Engineer: The target is myelin P2 protein: MSNKFLGTWKLTSSENFDEYMKALGVGLGTRSLGNLAGPTVIISKSGDVITIRTESGFKNTEISFKLGQEFEETTADNRKTKSTVTLAGGKLNQVQKWNGNETTIKRELVDGKMVVECSMASVVCTRIYEQV

The starting binder is a nanobody, numbered sequentially along its chain: EVQLVESGGGLVQPGGSLRLSCAASGFTLSSYQISWVRQAPGKGLEWIGRIDEDGSTYFNPSLQSLVTISRDNSKNTLYLQMNSLRAEDTATYYCARADDKGRLRVYWGQGTTVTVSS

Predicted starting complex, target first:
């Protein structure tokens, strides 16, 4: 199941990411660099631990977790969140919570591509990755 | 094919001024948001500013008083004017286009190097 997410993924399409970052409270300079980044996402698994590493050329992040088990995360935009990742309906669903706020990041495989939907309040961002 | 070519870098004395150019080909410059970004030796990328399709400009607050961005649509060329240069402004300067209109296509120039030294 989750093995189809494993691998190295390169961003090839992005829609509404600036608005999503605004909704998260990200400042203009960081959003501008974020909009110019073409990150690579590496998803791996060792036993029950899943690791998602994002390499963007200006900031790299890495999270390691077990499904359903809350962990602490420092995001690329320096939020410190309580995060949980679950697998439901073939989707890898991540929830980040901080300071009374919540955002969701849902990962799904569609036609061999990883479609990532980021949601904050009423803002929905879609980013598509292709396996390399 | 889409290309961005920066020029105008070189050696400049502290307190001096320099205008960098970014010549665009393969697309109309005024149809996209274009940014200036720099990287000092041994440091990460720093966003300088951008010009939007309508000509509106936005700047990194720490640099806002030192730089201006302009565009000449007849030459399909973007400019970065830099004033009161200091040694810490030594960097490679890039122009970059991001396209968030449903398809990510990020294009960077090769960069032009500015050295501020007496």
């Amino acid at each position: 199941m989750s093995n189809k997410f494993l691998g190295t993924w390169k961003l090839t399409s992005s829609e509404n990411f600036d608005e999503y970052m605004k909704a998260l409270g990200v400042g203009l300079g960081t959003r501008s660099l974020g909009n110019l980044a073409g990150p690579t996402v590496i998803i791996s698994k060792s036993g029950d631990v899943i690791t998602i590493r994002t390499e963007s050329g200006f900031k790299n992040t890495e999270i390691s977790f077990k499904l359903g088990q809350e962990f602490e995360e420092t995001t690329a935009d320096n939020r410190k969140t309580k995060s949980t990742v679950t697998l439901a309906g073939g989707k890898l669903n991540q929830v980040q919570k901080w300071n009374g706020n919540e955002t969701t990041i849902k990962r799904e495989l569609v036609d061999g591509k990883m479609v990532v939907e980021c949601s904050m309040a009423s803002v929905v961002c879609t980013r598509i990755y292709e396996q390399v | 094919e889409v290309q961005l070519v920066e020029s105008g870098g070189g050696l400049v004395q502290p307190g001096g001024s320099l205008r960098l150019s970014c010549a665009a080909s393969g697309f109309t410059l005024s149809s996209y948001q274009i940014s200036w970004v720099r990287q000092a030796p041994g440091k990460g990328l720093e966003w300088i500013g951008r010009i939007d399709e309508d000509g509106s400009t936005y700047f990194n607050p720490s640099l806002q008083s030192l730089v201006t961005i302009s565009r000449d649509n007849s030459k399909n060329t973007l400019y970065l004017q830099m004033n009161s240069l200091r040694a810490e402004d030594t960097a490679t300067y890039y122009c970059a286009r991001a396209d968030d209109k449903g398809r990510l296509r990020v294009y960077w120039g090769q960069g032009t190097t500015v050295t501020v030294s007496s």

Analyst: The structures and binding outcomes here are all computed, not measured.

Engineer: If you try G to N at position 102, in the binder's CDR3, what outcome do you anticipate?

Analyst: Essentially no change in predicted binding. G102 hydrogen-bonds through its backbone to target S13, while N102 only grazes target T12, so that bond seems dispensable. The starting sequence remains the working design.

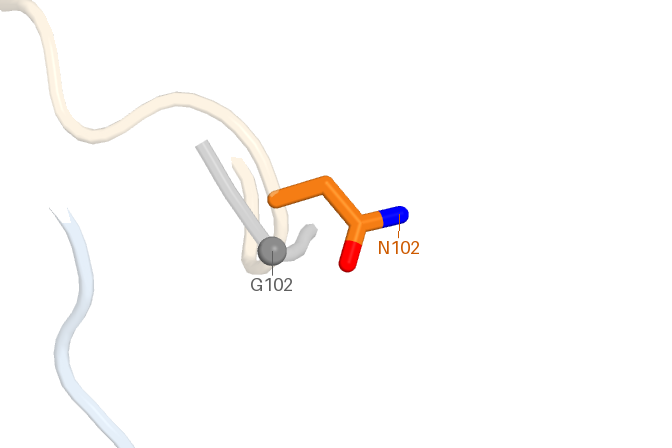
G to N at position 102, with the old binder laid onto the new pose, the old residue gray and the new orange; target residues, blue in close-ups, are too distant to appear. Each close-up shows one of several predicted models, with close polar atoms joined by dashes; the description keeps to bonds found in a majority of the models.

Engineer: Characterise the effect of S to G at position 35, in CDR1.

Analyst: Strongly unfavourable in the prediction, so serine stays. Binder S35 lightly touches target L36, and with glycine the binder has no reliable placement. Removing the side chain may cost local support or make the backbone too flexible.

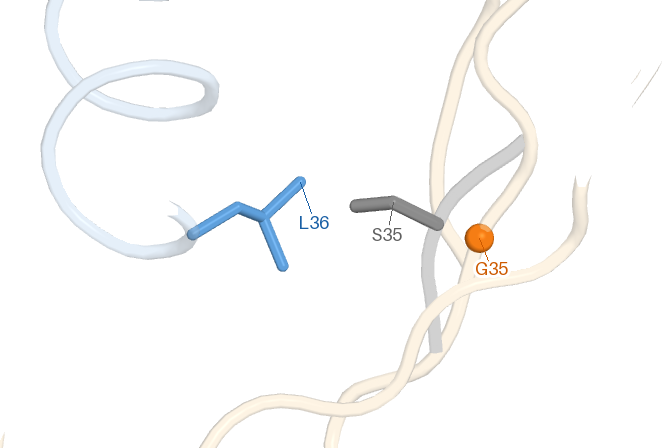
S to G at position 35, overlaid on the earlier pose beside target L36.

Engineer: Gain, loss or no change from A to G at position 96, in CDR3?

Analyst: No real change is predicted, and the swap is not kept. A96 rests against target L36, which glycine hardly reaches. Meanwhile binder A98 gains packing on target N35, and binder L104 forms a backbone hydrogen bond with target T12, perhaps compensating.

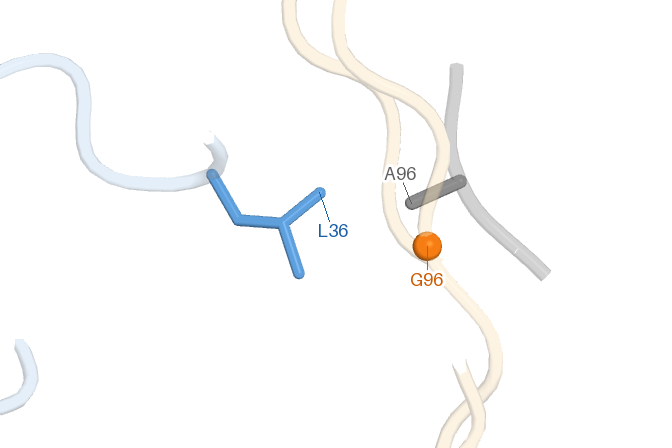
A to G at position 96, with target L36.

Engineer: Is binding preserved with S to W at position 35?

Analyst: No, it is predicted to fall sharply. Serine's light touch on target L36 gives way to an uncertain pose. Since both glycine and tryptophan fare badly, this site may need a side chain, but a small one.

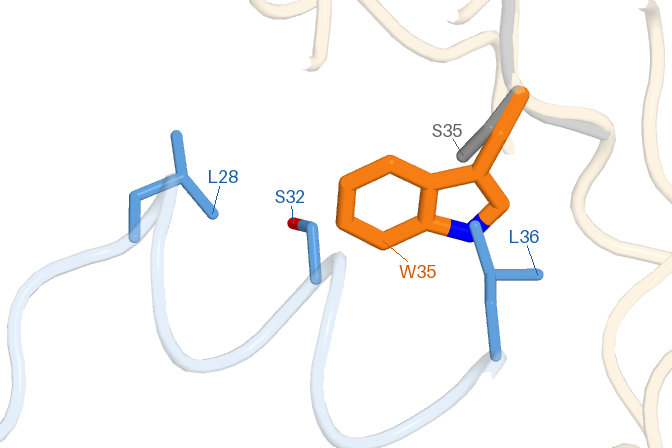
S to W at position 35, overlaid on the earlier pose with target L28, S32 and L36.

Engineer: Give a verdict on two CDR3 swaps together, A to M at position 98 and R to D at position 103: tighter, looser or the same?

Analyst: Much looser, as modelled. A98 sits against target L36 and R103 skims target S13 and S14, but the variant has no dependable pose. Added bulk or reversed charge could be responsible, and this round cannot separate them. Neither is kept.

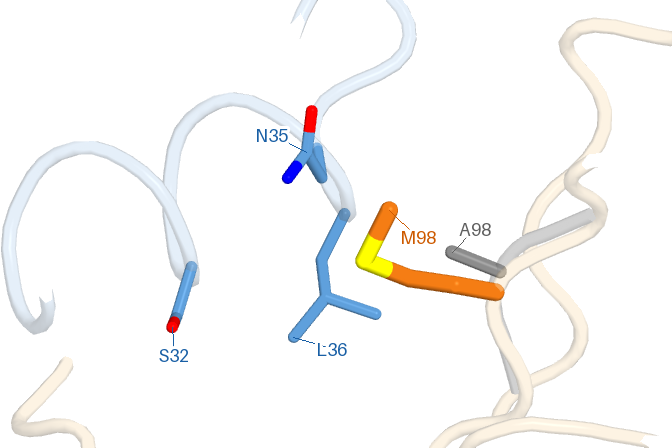
A to M at position 98, overlaid on the earlier pose with target S32, N35 and L36.

Engineer: Is R to Y at position 50, in CDR2, predicted to improve on the working design?

Analyst: No, it is a predicted step backward. R50 only brushes target L28 and S32, yet tyrosine leaves the pose unsettled. Those faint contacts don't explain the loss.

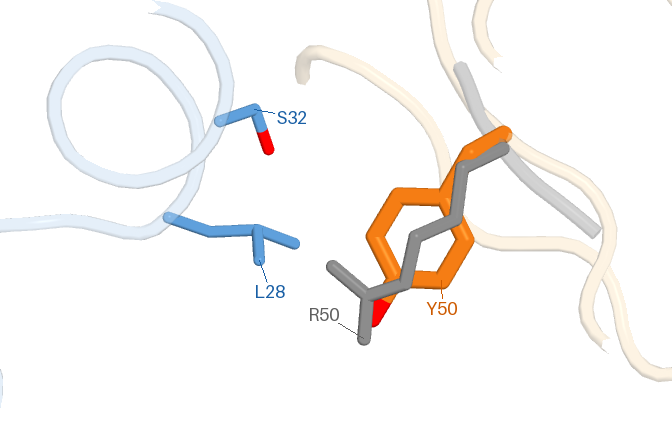
R to Y at position 50, with target L28 and S32.

Engineer: What do you anticipate from A to W at position 96?

Analyst: A large predicted decline. Alanine fits against target L36, whereas tryptophan yields no trustworthy pose. With glycine tolerated, the likely reading is that there is little room here for a large ring.

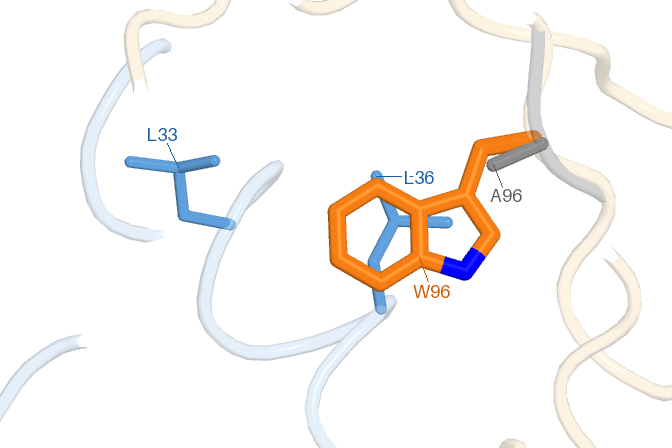
A to W at position 96, overlaid on the earlier pose with target L33 and L36.

Engineer: How would you characterise R to D at position 103 alone?

Analyst: Unfavourable: computed binding suffers. Arginine lies lightly against target S13 and S14, and the short, negative aspartate leaves the placement unclear. The loss is smaller than with the paired swap, suggesting that methionine at binder position 98 adds harm there.

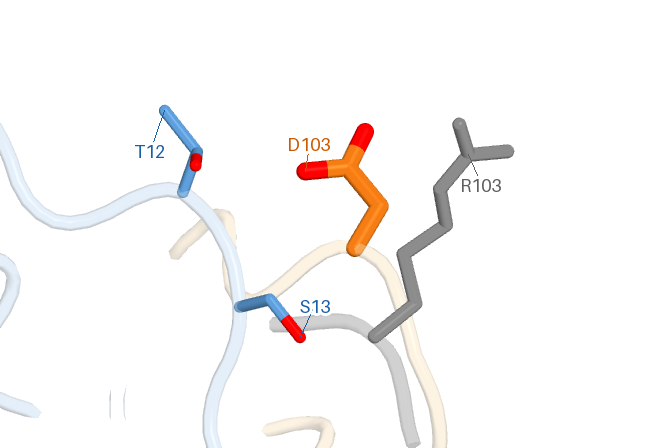
R to D at position 103, with target T12 and S13.

Engineer: Gain, loss or no change from S to I at position 35?

Analyst: A large predicted loss. Replacing serine, at the edge of target L36, again leaves no reliable pose. Glycine, tryptophan and isoleucine all lack its small polar side chain, which may be what this spot needs.

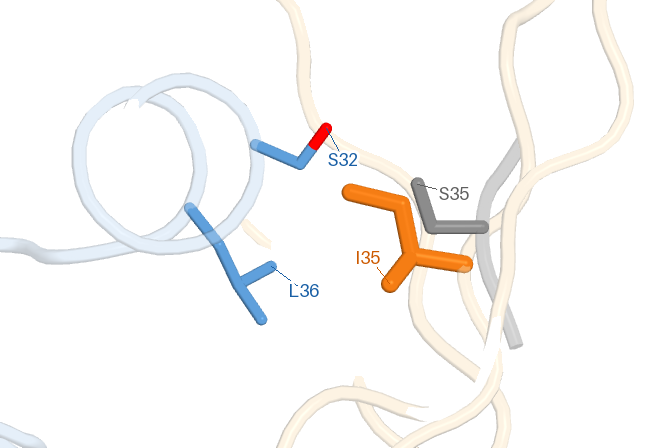
S to I at position 35, with target S32 and L36.

Engineer: Is binding preserved with A to F at position 98 plus R to Q at position 103?

Analyst: No, predicted binding is reduced. The pose is too uncertain to show what replaces alanine's packing on target L36 or arginine's brush with target S13 and S14. Crowding and lost charge are both plausible, but neither is isolated.

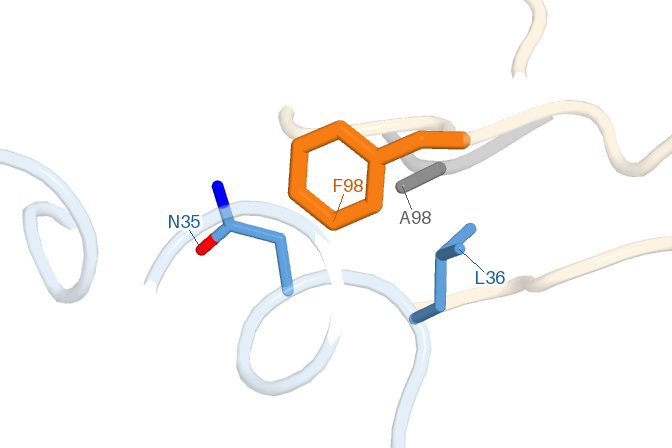
A to F at position 98, with target N35 and L36.

Engineer: Tighter, looser or the same with R to N at position 103?

Analyst: Looser, by prediction. Arginine's slight contact with target S13 and S14 gives way to an unresolved pose. Asparagine is neutral, so aspartate's negative charge is probably not the whole problem. Arginine's reach or positive charge may itself matter.

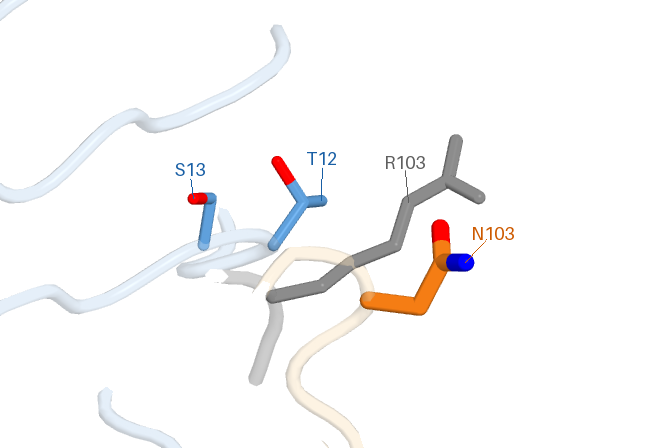
R to N at position 103, with target T12 and S13.

Engineer: Does G to L at position 102 improve on the working design?

Analyst: No, the two are predicted to be roughly equal. Glycine's backbone bond to target S13 becomes glancing contact with target T12, S13 and S14, and binder A96 loses its packing on target L36. Leucine apparently finds no pocket among these polar residues.

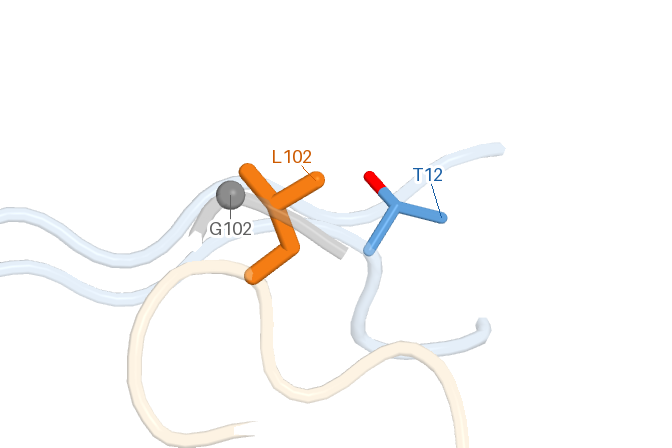
G to L at position 102 near target T12, with the old binder laid onto the new pose.

Engineer: What would you expect from A to I at position 98?

Analyst: A steep decline in modelled binding. Alanine nestles against target L36, while isoleucine gives no convincing pose. Its branching near the backbone may fit poorly. Size alone seems insufficient, since the pair containing phenylalanine loses less. The working design is still the starting sequence.

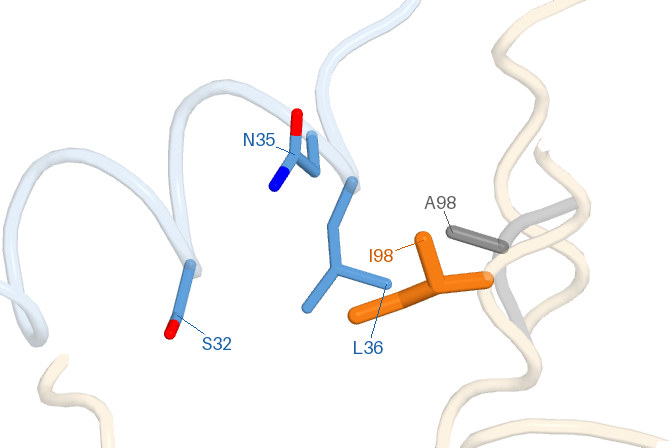
A to I at position 98, overlaid on the earlier pose with target S32, N35 and L36.

Engineer: Characterise D to N at position 100, in CDR3.

Analyst: Favourable: predicted binding improves, and the swap enters the working design. D100 has no lasting target contact, whereas N100 hydrogen-bonds to target N35. Binder L104 also gains a backbone-to-backbone bond with target T12. Asparagine keeps aspartate's size but drops the charge and can donate hydrogen bonds, which may suit this polar patch.

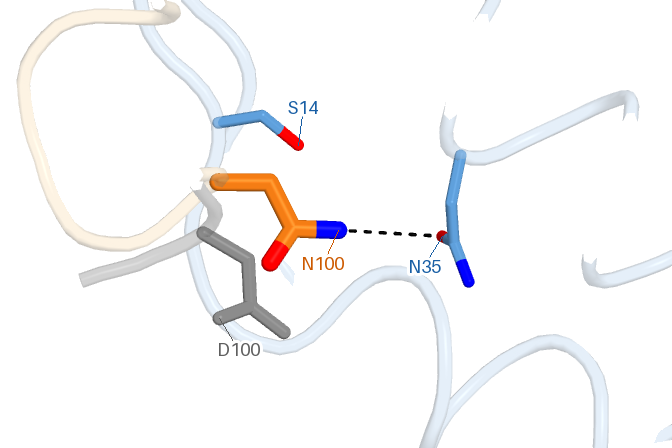
D to N at position 100, with target S14 and N35.

Engineer: Gain, loss or no change from L to F at position 104, also in CDR3?

Analyst: A predicted gain, carried forward. Leucine packs against target L11 and T12. Phenylalanine keeps that packing and the backbone bond to T12, and extends to target S13, S14, A37 and G38. Its broad ring probably fills the space between strand and loop better, although binder A96 loses its packing on target L36 and binder N100 its bond to target N35.

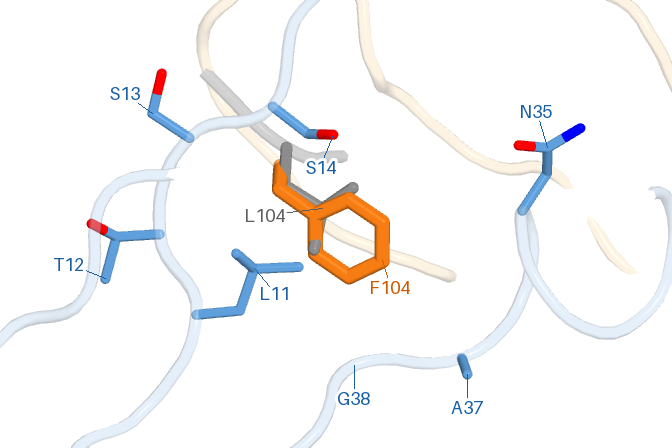
L to F at position 104, with target L11 through S14, N35, A37 and G38.

Engineer: Your verdict on Y to E at position 58, in CDR2, together with R to K at position 97, in CDR3?

Analyst: Tighter, as predicted, so both join the working design. Binder position 58 grazes target L28 before and after. K97 just reaches target L36, where R97 has no steady contact.

Elsewhere, binder V37 and A96 regain packing on target L33 and L36 respectively, and binder N100 bonds to the backbone of target S14. Binder G102 loses its backbone bonds to target S13, S14 and E15. The benefit may come from this resettling, and neither swap can be credited alone.

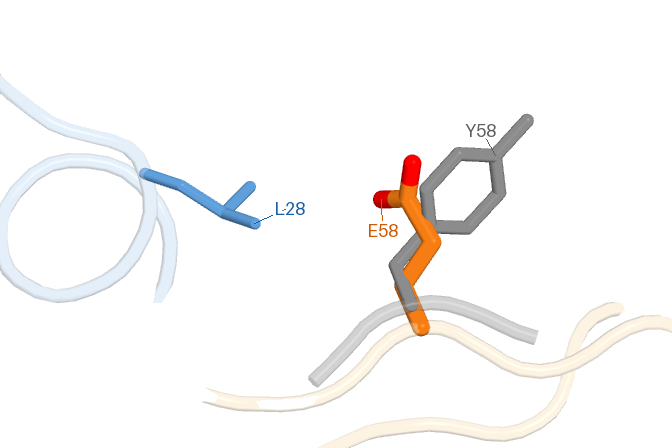
Y to E at position 58, with target L28.

Engineer: Is G to H at position 102 an improvement on the working design?

Analyst: No, predicted binding is about equal, so glycine stays. It lightly touches target T12, while histidine makes no persistent contact. As with asparagine and leucine, a side chain here seems to add little.

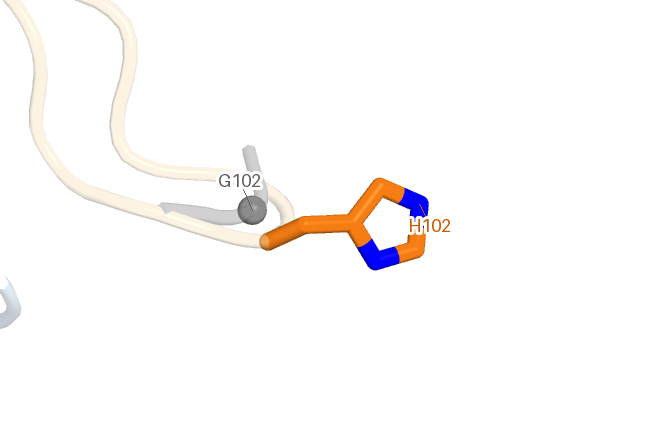
G to H at position 102, with no target residue near enough to draw.

Engineer: Which design ranks highest overall?

Analyst: The one carrying E58, K97, N100 and F104. It has a confidently modelled interface and is predicted to bind far better than the start: EVQLVESGGGLVQPGGSLRLSCAASGFTLSSYQISWVRQAPGKGLEWIGRIDEDGSTEFNPSLQSLVTISRDNSKNTLYLQMNSLRAEDTATYYCAKADNKGRFRVYWGQGTTVTVSS

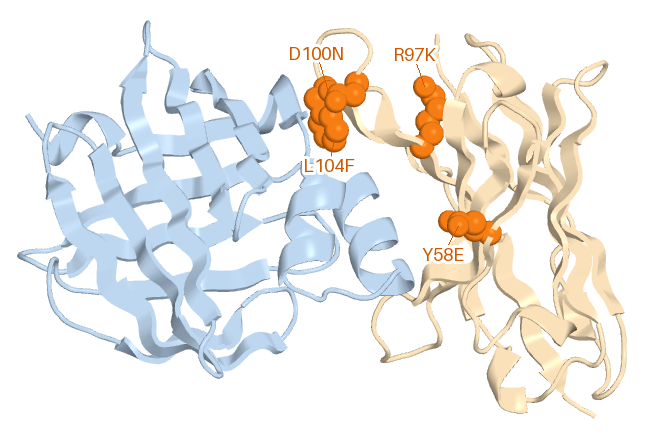
The whole final complex, with the target pale blue, the binder pale orange and the side chains that differ from the start as orange spheres.

Engineer: What does this target want from a binder?

Analyst: The predictions favour hydrophobic cover for its helical patch. In the binder's framework, W47 lies across target L28, G29, S32 and L33, V37 meets target L33, and L45 meets target L33 and F58. Binder A96 and V106 pack against target L36, whose backbone takes a hydrogen bond from binder W108.

Along the target's strands, they favour an aromatic ring at binder position 104, with its backbone paired to target T12, and a neutral amide at 100, bonded to target S14. They also favour arginine at 103, which in the final model packs on target T12 and forms a salt bridge with target E130, possibly explaining why its replacements fare worse. Binder E58 and K97 are supported only as a pair.

Binder position 102 tolerates each swap tried, without predicted gain. Elsewhere in the binder, the predictions favour keeping serine at 35 and arginine at 50, and avoiding bulky side chains at 96 and 98, beside target L36.